# Designing a minibinder against the ribonuclease P protein

How do you grip a surface where greasy side chains lie among lysines and arginines? The nonpolar groups favor burial, while the charged ones need water or a polar partner, and a binder has to accommodate both. That is the problem posed by this site on the protein component of bacterial ribonuclease P.

Target sequence: MLPKRYKLTKRDGIKSILEEGEMIKTRYFVAKSIPDESGQSRFSILISAKISKKATIRNRLRRQIFEIIRLNIEEILKRGPRKTVILPRTSALSLTYQEIQKELLKTL

Starting design, a helical minibinder of 85 residues: SVFEEALDKGENSNDLFQAVALYLMAEEMELDDESREALEEASEKLEEVLESGNFDGPVLREIFDKGWDILEAAAEEEEEEEEEE

Here is the predicted structure of the unmutated complex.
């Protein structure tokens, strides 16, 4: 299960992330982030039903992404703590777990 | 998809991303029936844009602002009830 400490909420300034955040686009992911002065990195993963109508597939991808974040949090924090919104693209569904990890860490 | 093609073009992709992201987040929130219905109605305009492929920045920003106003009104109503003494 995904720990709550890694989740963004409405009150975590999501509006400012979406309006002012640094945007990074790859073939597999789109993300926006801003620096976070709280000392923690937090994430929101938004998966459109248009990518897959099957909730099991979307939930599996969500779990894979959060597992990668959890296991690599020290590397991710090298850039400083950030609040990040992540949107996987349809092309990410064709990736293996290892490929998701490689491409996601390039985005984060 | 038309959404992903717009992201690749780069034109107005920031406005597109923020509108899509807002409504995706709203889908996961617990909202009263009135707010949920208003968001569903507003999201129809976003779907129209996504299907048409006409990613006009001001239109996308208006869609984002409307969704945000609905969410703020729900929170503002809750605050007024708490301060009534």
């Amino acid at each position: 299960m995904l720990p709550k400490r890694y989740k963004l909420t409405k009150r975590d300034g999501i509006k400012s992330i979406l309006e002012e955040g640094e945007m990074i686009k790859t073939r597999y992911f789109v993300a926006k982030s801003i620096p976070d002065e709280s000392g923690q990195s937090r994430f929101s993963i938004l998966i459109s039903a248009k990518i897959s109508k099957k909730a099991t597939i979307r939930n599996r991808l969500r779990r894979q992404i959060f597992e990668i974040i959890r296991l690599n949090i020290e590397e991710i924090l090298k850039r400083g703590p950030r609040k990040t919104v992540i949107l996987p693209r349809t092309s990410a569904l064709s990736l293996t777990y290892q490929e998701i990890q490689k491409e996601l860490l390039k985005t984060l | 998809s038309v959404f992903e093609e717009a992201l690749d073009k780069g034109e107005n992709s920031n406005d597109l991303f923020q509108a899509v992201a807002l409504y995706l987040m709203a889908e996961e929130m617990e909202l009263d029936d009135e707010s949920r219905e208003a968001l569903e109605e507003a999201s129809e305009k976003l779907e129209e844009v996504l299907e048409s492929g006409n990613f006009d920045g001001p239109v996308l920003r208006e869609i984002f602002d409307k969704g945000w106003d609905i969410l703020e009104a729900a929170a503002e109503e809750e605050e007024e009830e708490e301060e009534e003494e």

Every structure and change in binding here is computed, not measured. Each round tries one or more swaps on the best design so far, called the template.

## Round 1: Q18M

Our model suggests that Q18M enhances recognition of the target. Gln18, in the binder's second helix, rests against target Leu18, and methionine keeps that contact while also reaching target Glu19. A flexible, nonpolar side chain plausibly suits the leucine better than an amide does. Binder Arg61 also gains a salt bridge to Glu19, although binder Glu47 loses its bridge to target Lys50. Q18M joins the template.

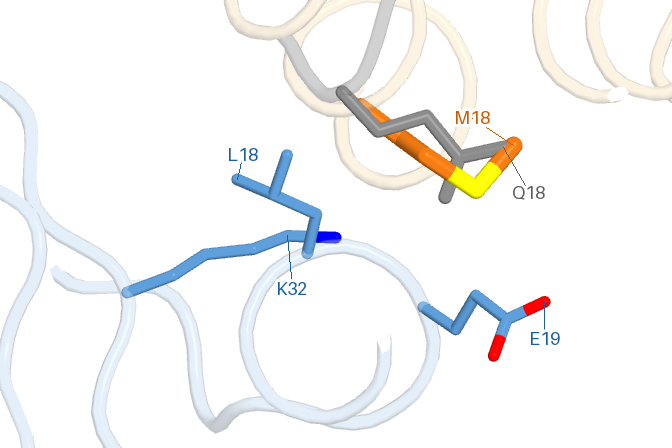
Q18M, with the old side chain in gray, the new one in orange, and target Leu18, Glu19 and Lys32 in blue. These views use one predicted model apiece and draw its polar contacts as dashes; the text follows the consensus of the predictions, so the two can differ.

## Round 2: D8E and F64Y

For the D8E and F64Y variant, predicted affinity holds about steady. In the first helix, Glu8 loses the salt bridge that Asp8 makes with target Arg89. In the fourth, Tyr64 gains a hydrogen bond to target Glu19 but gives up phenylalanine's contact with target Lys15, which now pairs with binder Glu72. Gains and losses may cancel, and the template stays.

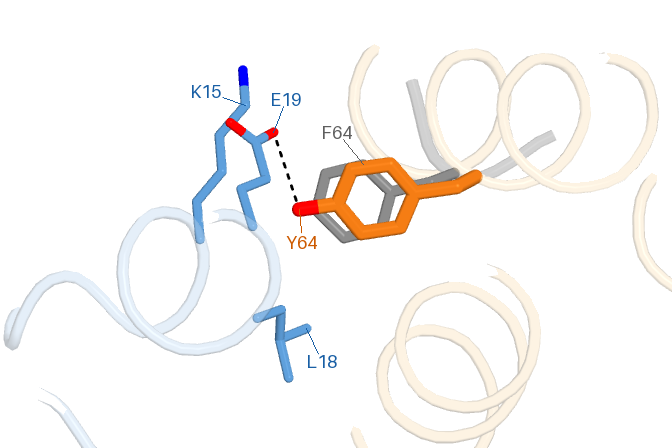
F64Y beside target Lys15, Leu18 and Glu19.

## Round 3: E28Q and L71E

What E28Q and L71E do to predicted binding is weaken it greatly. In the template, Glu28 of the second helix forms a salt bridge with target Arg62, while Leu71 of the fourth only grazes target Lys10. The variant cannot be placed reliably, so its contacts are unknown. Neutralizing Glu28 is a plausible cause, but L71E could contribute. Both are dropped.

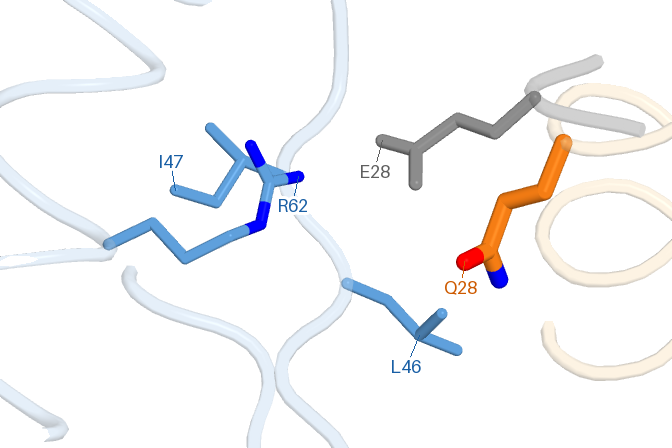
E28Q overlaid on the template's pose, near target Leu46, Ile47 and Arg62.

## Round 4: N14L and E28T

The computed effect of N14L with E28T is strongly detrimental. The template's Asn14, in the second helix, touches target Met23 and Lys32, with a backbone hydrogen bond to the latter. Again the variant's placement is uncertain. Losing Glu28 is common to this round and the last, which suggests its charge matters, though neither isolates it. The template is unchanged.

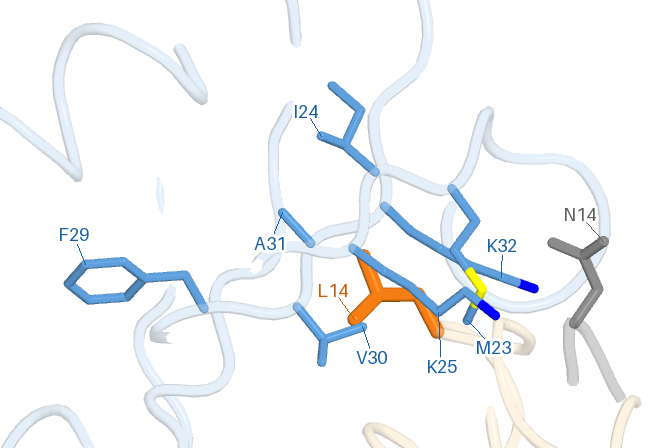
N14L overlaid on the template's pose, with target residues including Met23, Lys25 and Lys32.

## Round 5: L24M

Our model suggests that L24M has little effect on recognition. Leu24, in the second helix, lies against target Leu46, Ser48 and Leu87. Methionine keeps these neighbors and adds target Ile47, while binder Phe17 loses touch with target Leu18. One medium-sized nonpolar side chain seems about as good as the other, so leucine stays.

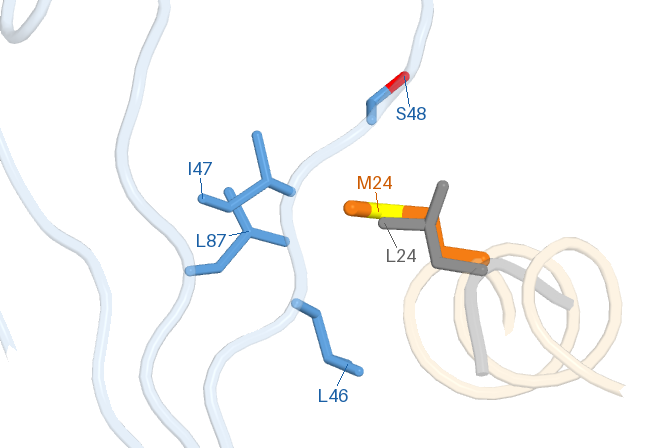
L24M among target Leu46, Ile47, Ser48 and Leu87.

## Round 6: E79K

For the E79K variant, modelled affinity is essentially unchanged. Glu79, far along the fourth helix, only brushes target Arg11. Lysine makes fuller contact but brings like charges together. Perhaps contact offsets repulsion, or perhaps this peripheral position matters little. The swap is not kept.

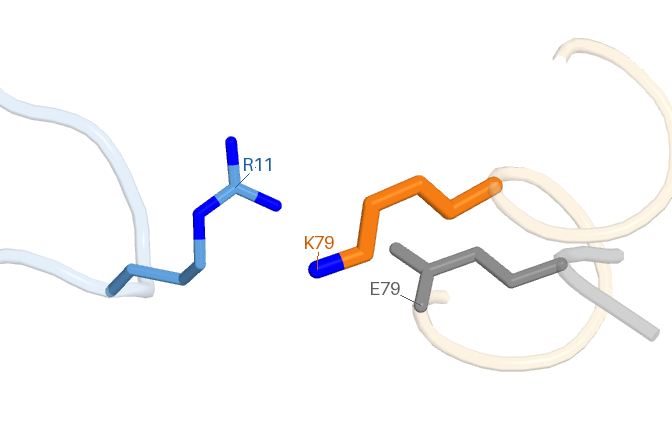
E79K near target Arg11, with the old binder overlaid on the new pose.

## Round 7: S13E and L24Y

Together, S13E and L24Y are predicted to strengthen binding. Both sit in the second helix. Glu13 keeps serine's contact with target Met23 and adds a salt bridge to target Lys25, a natural partner for an acid. Tyr24 retains target Ser48 and Leu87 but loses Leu46. Binder Leu7, Phe17 and Ala21 also gain contacts with the target's strands. Charge pairing and a closer fit may both help, and both swaps enter the template.

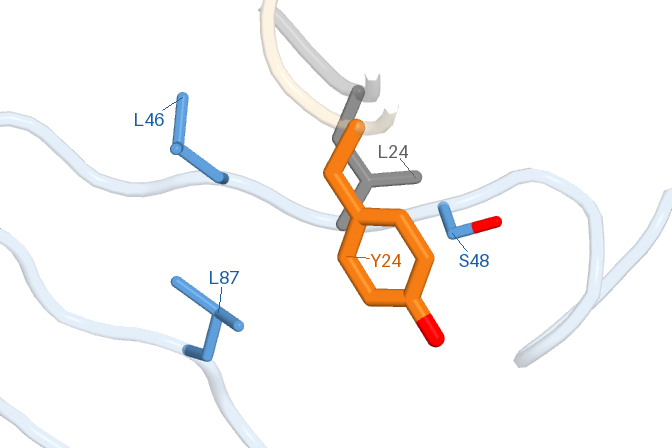
L24Y with target Leu46, Ser48 and Leu87.

## Round 8: S1N and F3W

The predicted effect of S1N with F3W is detrimental. At the binder's tip, Ser1 has no lasting partner, and Asn1 merely skims target Lys50, Ile51 and Thr90. In the first helix, Phe3 leans on target Leu87, whereas Trp3 finds no stable contact. That lost nonpolar contact could be the cost, though the pair cannot assign blame. Neither is kept.

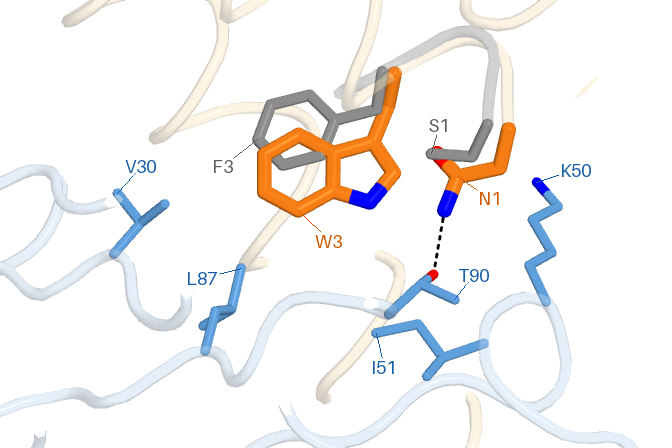
F3W and S1N with target Val30, Lys50, Ile51, Leu87 and Thr90.

## Round 9: F3Y and L22F

Our model suggests that F3Y and L22F leave recognition much as it is. The ring at binder position 3 trades target Leu87 for Lys50, and binder Ala21 also loses Leu87. Position 22, in the second helix, hardly reaches target Leu18 with either side chain, so the larger ring apparently buries little extra target surface. The template stands.

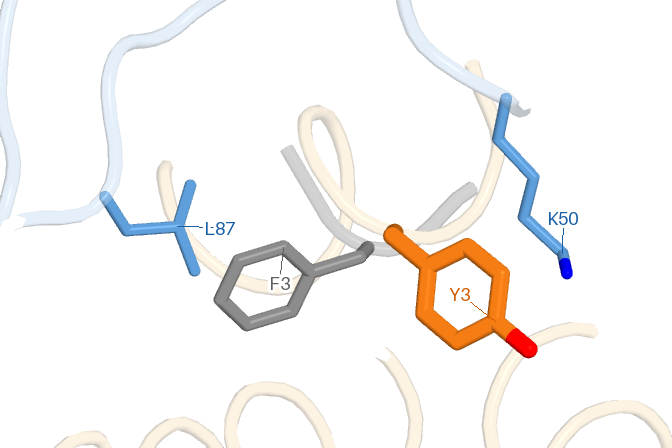
F3Y with target Lys50 and Leu87.

## Round 10: F3W

For the F3W variant, predicted affinity declines. Tryptophan touches target Leu87 just as phenylalanine does, so the contacts do not explain the drop. The bulkier ring may fit this template less comfortably. The result suggests F3W is enough to account for round 8, and the swap is set aside.

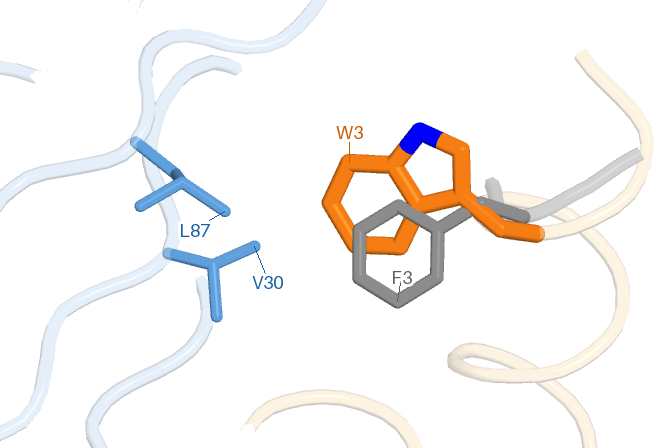
F3W beside target Val30 and Leu87.

## Round 11: E4D

What E4D does to computed binding is leave it about as is. Glu4, in the first helix, forms a salt bridge with target Arg89 and hydrogen bonds with the side chain and backbone of target Thr90. The shorter aspartate preserves these and adds a backbone hydrogen bond to Arg89. Either acid seems to serve, and the template keeps Glu4.

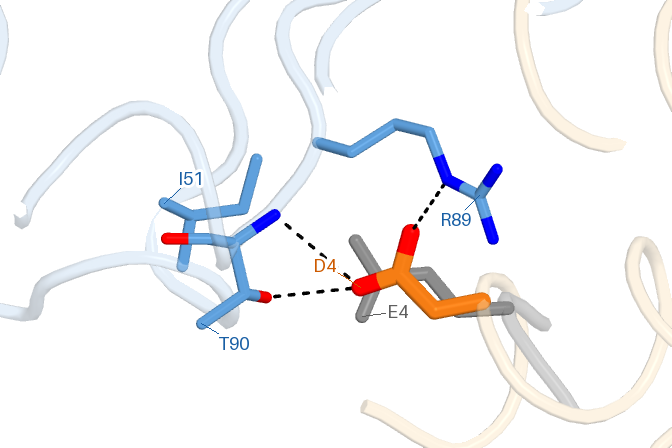
E4D with target Ile51, Arg89 and Thr90.

## Round 12: S1N

The modelled effect of S1N is neutral. Serine makes no persistent contact, and asparagine only grazes target Lys50, Ile51 and Thr90, probably too lightly to matter. This supports F3W as the cause of the decline in round 8. Ser1 stays.

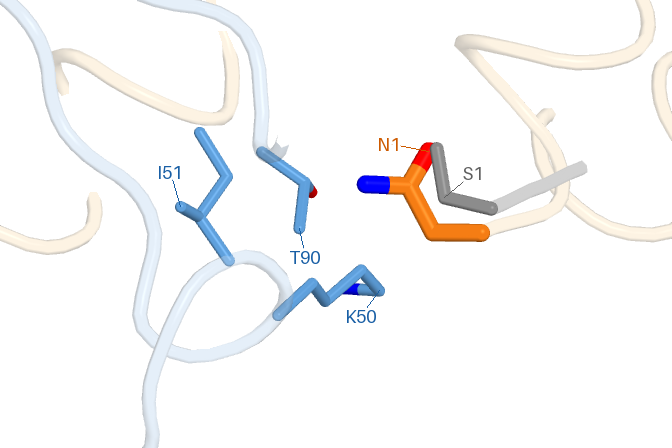
S1N near target Lys50, Ile51 and Thr90.

## Round 13: E4D and L7F

Our model suggests that E4D with L7F enhances recognition. Asp4 holds the polar network with target Arg89 and Thr90 and now touches target Ile51. One helical turn away, Phe7 keeps leucine's contacts with target Met23 and Val30 and its backbone hydrogen bond to target Lys25. Binder Phe3 leaves target Leu87 for Lys50, which binder Ser1 also meets.

Because E4D alone is neutral, the gain appears to need L7F, by itself or in concert with Asp4. A broad ring may cover the nonpolar strand surface better. Both swaps are carried forward.

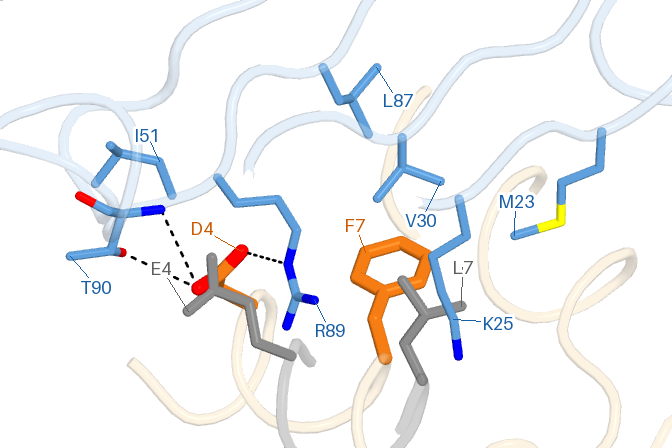
E4D and L7F with target residues including Met23, Val30, Arg89 and Thr90.

## Round 14: F64N

For the F64N variant, predicted affinity falls sharply. Phe64 lies across Lys15, Leu18 and Glu19 on a target helix, while the small, polar asparagine keeps no regular contact. The ring probably shields the leucine and the hydrocarbon stems of its charged neighbors, which also fits the apparent tolerance of tyrosine in round 2. Phe64 stays.

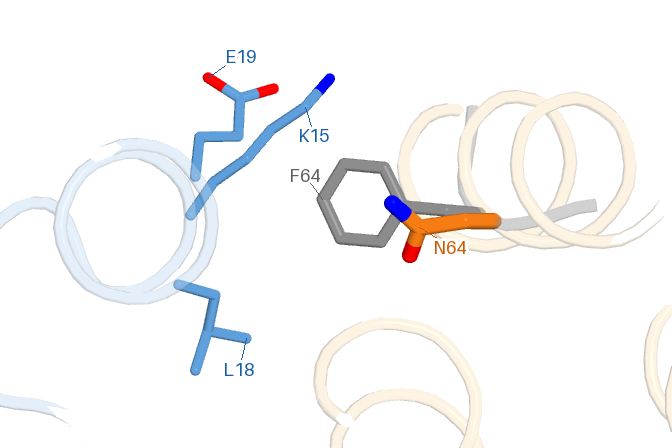
F64N facing target Lys15, Leu18 and Glu19.

## Round 15: S1N and E13S

S1N and E13S together are expected to weaken binding. Asn1 keeps serine's contact with target Lys50 and adds a hydrogen bond to its backbone. Ser13, however, loses the salt bridge to target Lys25 and scarcely reaches target Met23. E13S is the likelier cause, though S1N's neutral result comes from an earlier template. Both are dropped.

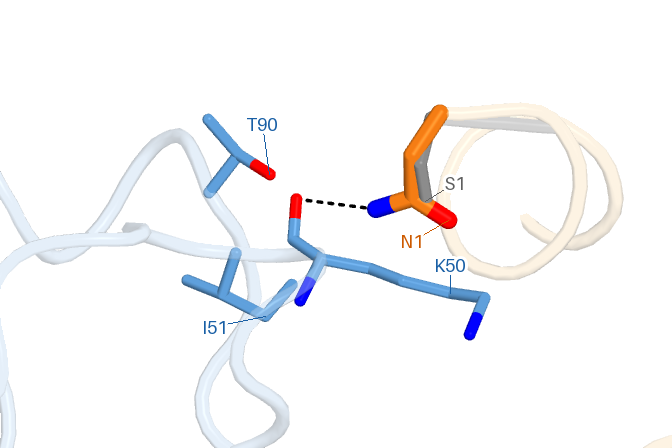
S1N alongside target Lys50, Ile51 and Thr90.

## Round 16: D4W

The predicted effect of D4W is unfavorable. Tryptophan settles against target Val30, Leu87 and Arg89, but forfeits aspartate's salt bridge to Arg89 and hydrogen bonds to target Thr90. Binder Phe7 also loses its backbone hydrogen bond to target Lys25. Added nonpolar contact apparently cannot replace that polar network, so Asp4 remains.

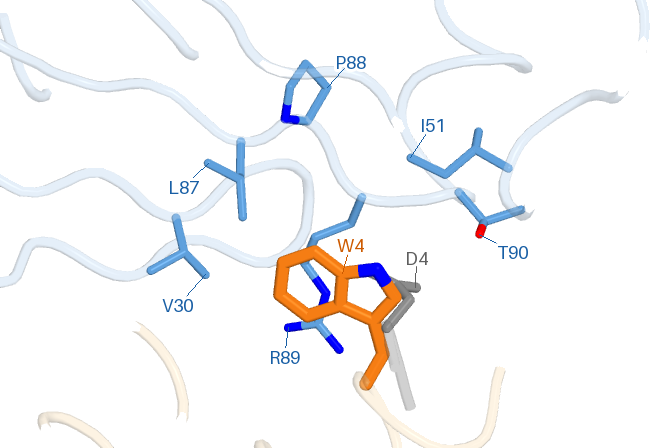
D4W among target residues including Val30, Leu87, Arg89 and Thr90.

## Round 17: F3W

Our model suggests that F3W enhances recognition on this template. In round 10 the same swap faces target Leu87, but with E4D and L7F in place, both the old and new rings lie against target Lys50. A large indole can suit a lysine's long stem and positive tip, which may explain the reversal. The contacts alone do not settle it: the ring gains no partner, and binder Glu27 loses a salt bridge to Lys50. F3W joins the template.

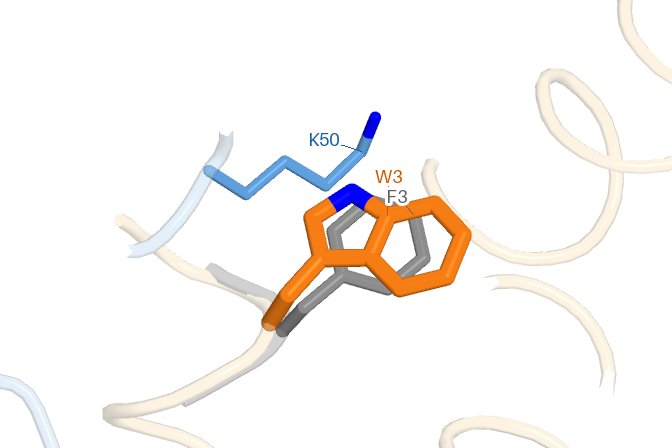
F3W beside target Lys50.

## Round 18: E48S

For the E48S variant, computed affinity holds steady. Position 48, in the binder's third helix, has no consistent target contact with either side chain, which probably explains the indifference. Binder Glu27 regains its bridge to target Lys50 without evident benefit. The swap is not kept.

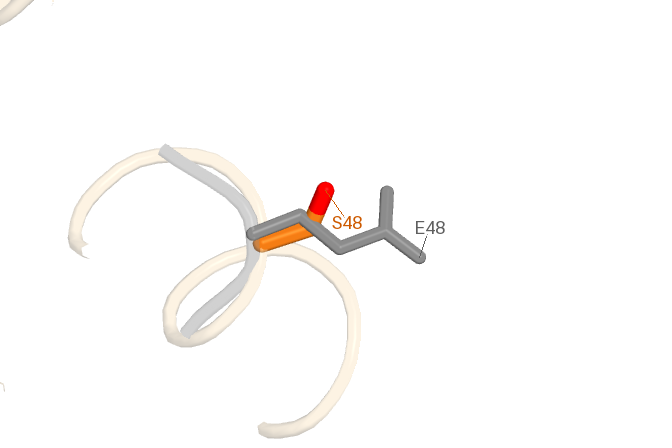
E48S, with no target residue close enough to be drawn.

## What this target wants from a binder

The best design is the template from round 17, carrying F3W, E4D, L7F, S13E, Q18M and L24Y. It is predicted to bind far better than the start, with a confidently modelled interface.

Final sequence: SVWDEAFDKGENENDLFMAVALYYMAEEMELDDESREALEEASEKLEEVLESGNFDGPVLREIFDKGWDILEAAAEEEEEEEEEE

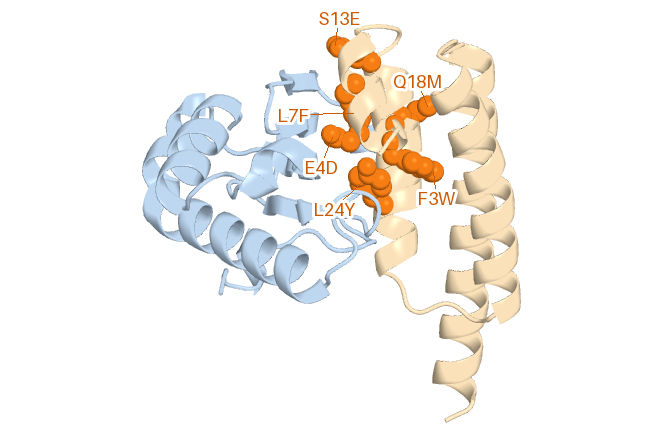
The final complex, with the target in pale blue, the binder in pale orange, and side chains that differ from the start as orange spheres.

The predictions favor broad nonpolar coverage. Against the target helix bearing Leu18, that means an aromatic ring at binder position 64 and methionine over glutamine at 18. Binder Phe7, Phe17 and Tyr24 cover the target's strands, although Phe17 is never varied and Tyr24 is never tested alone.

They also favor acids facing the target's basic residues: aspartate or glutamate at binder position 4 for Arg89 and neighboring Thr90 and, judging from paired swaps, glutamates at 13 for Lys25 and at 28 for Arg62.

The predictions argue against removing those acids or putting a small polar residue at 64, and show little to gain from the swaps tried at 48 and 79. Bulk at position 3 depends on context: tryptophan is disfavored where the template's ring faces target Leu87, but favored once it faces Lys50. A rejected swap can be worth another try after its neighbors change.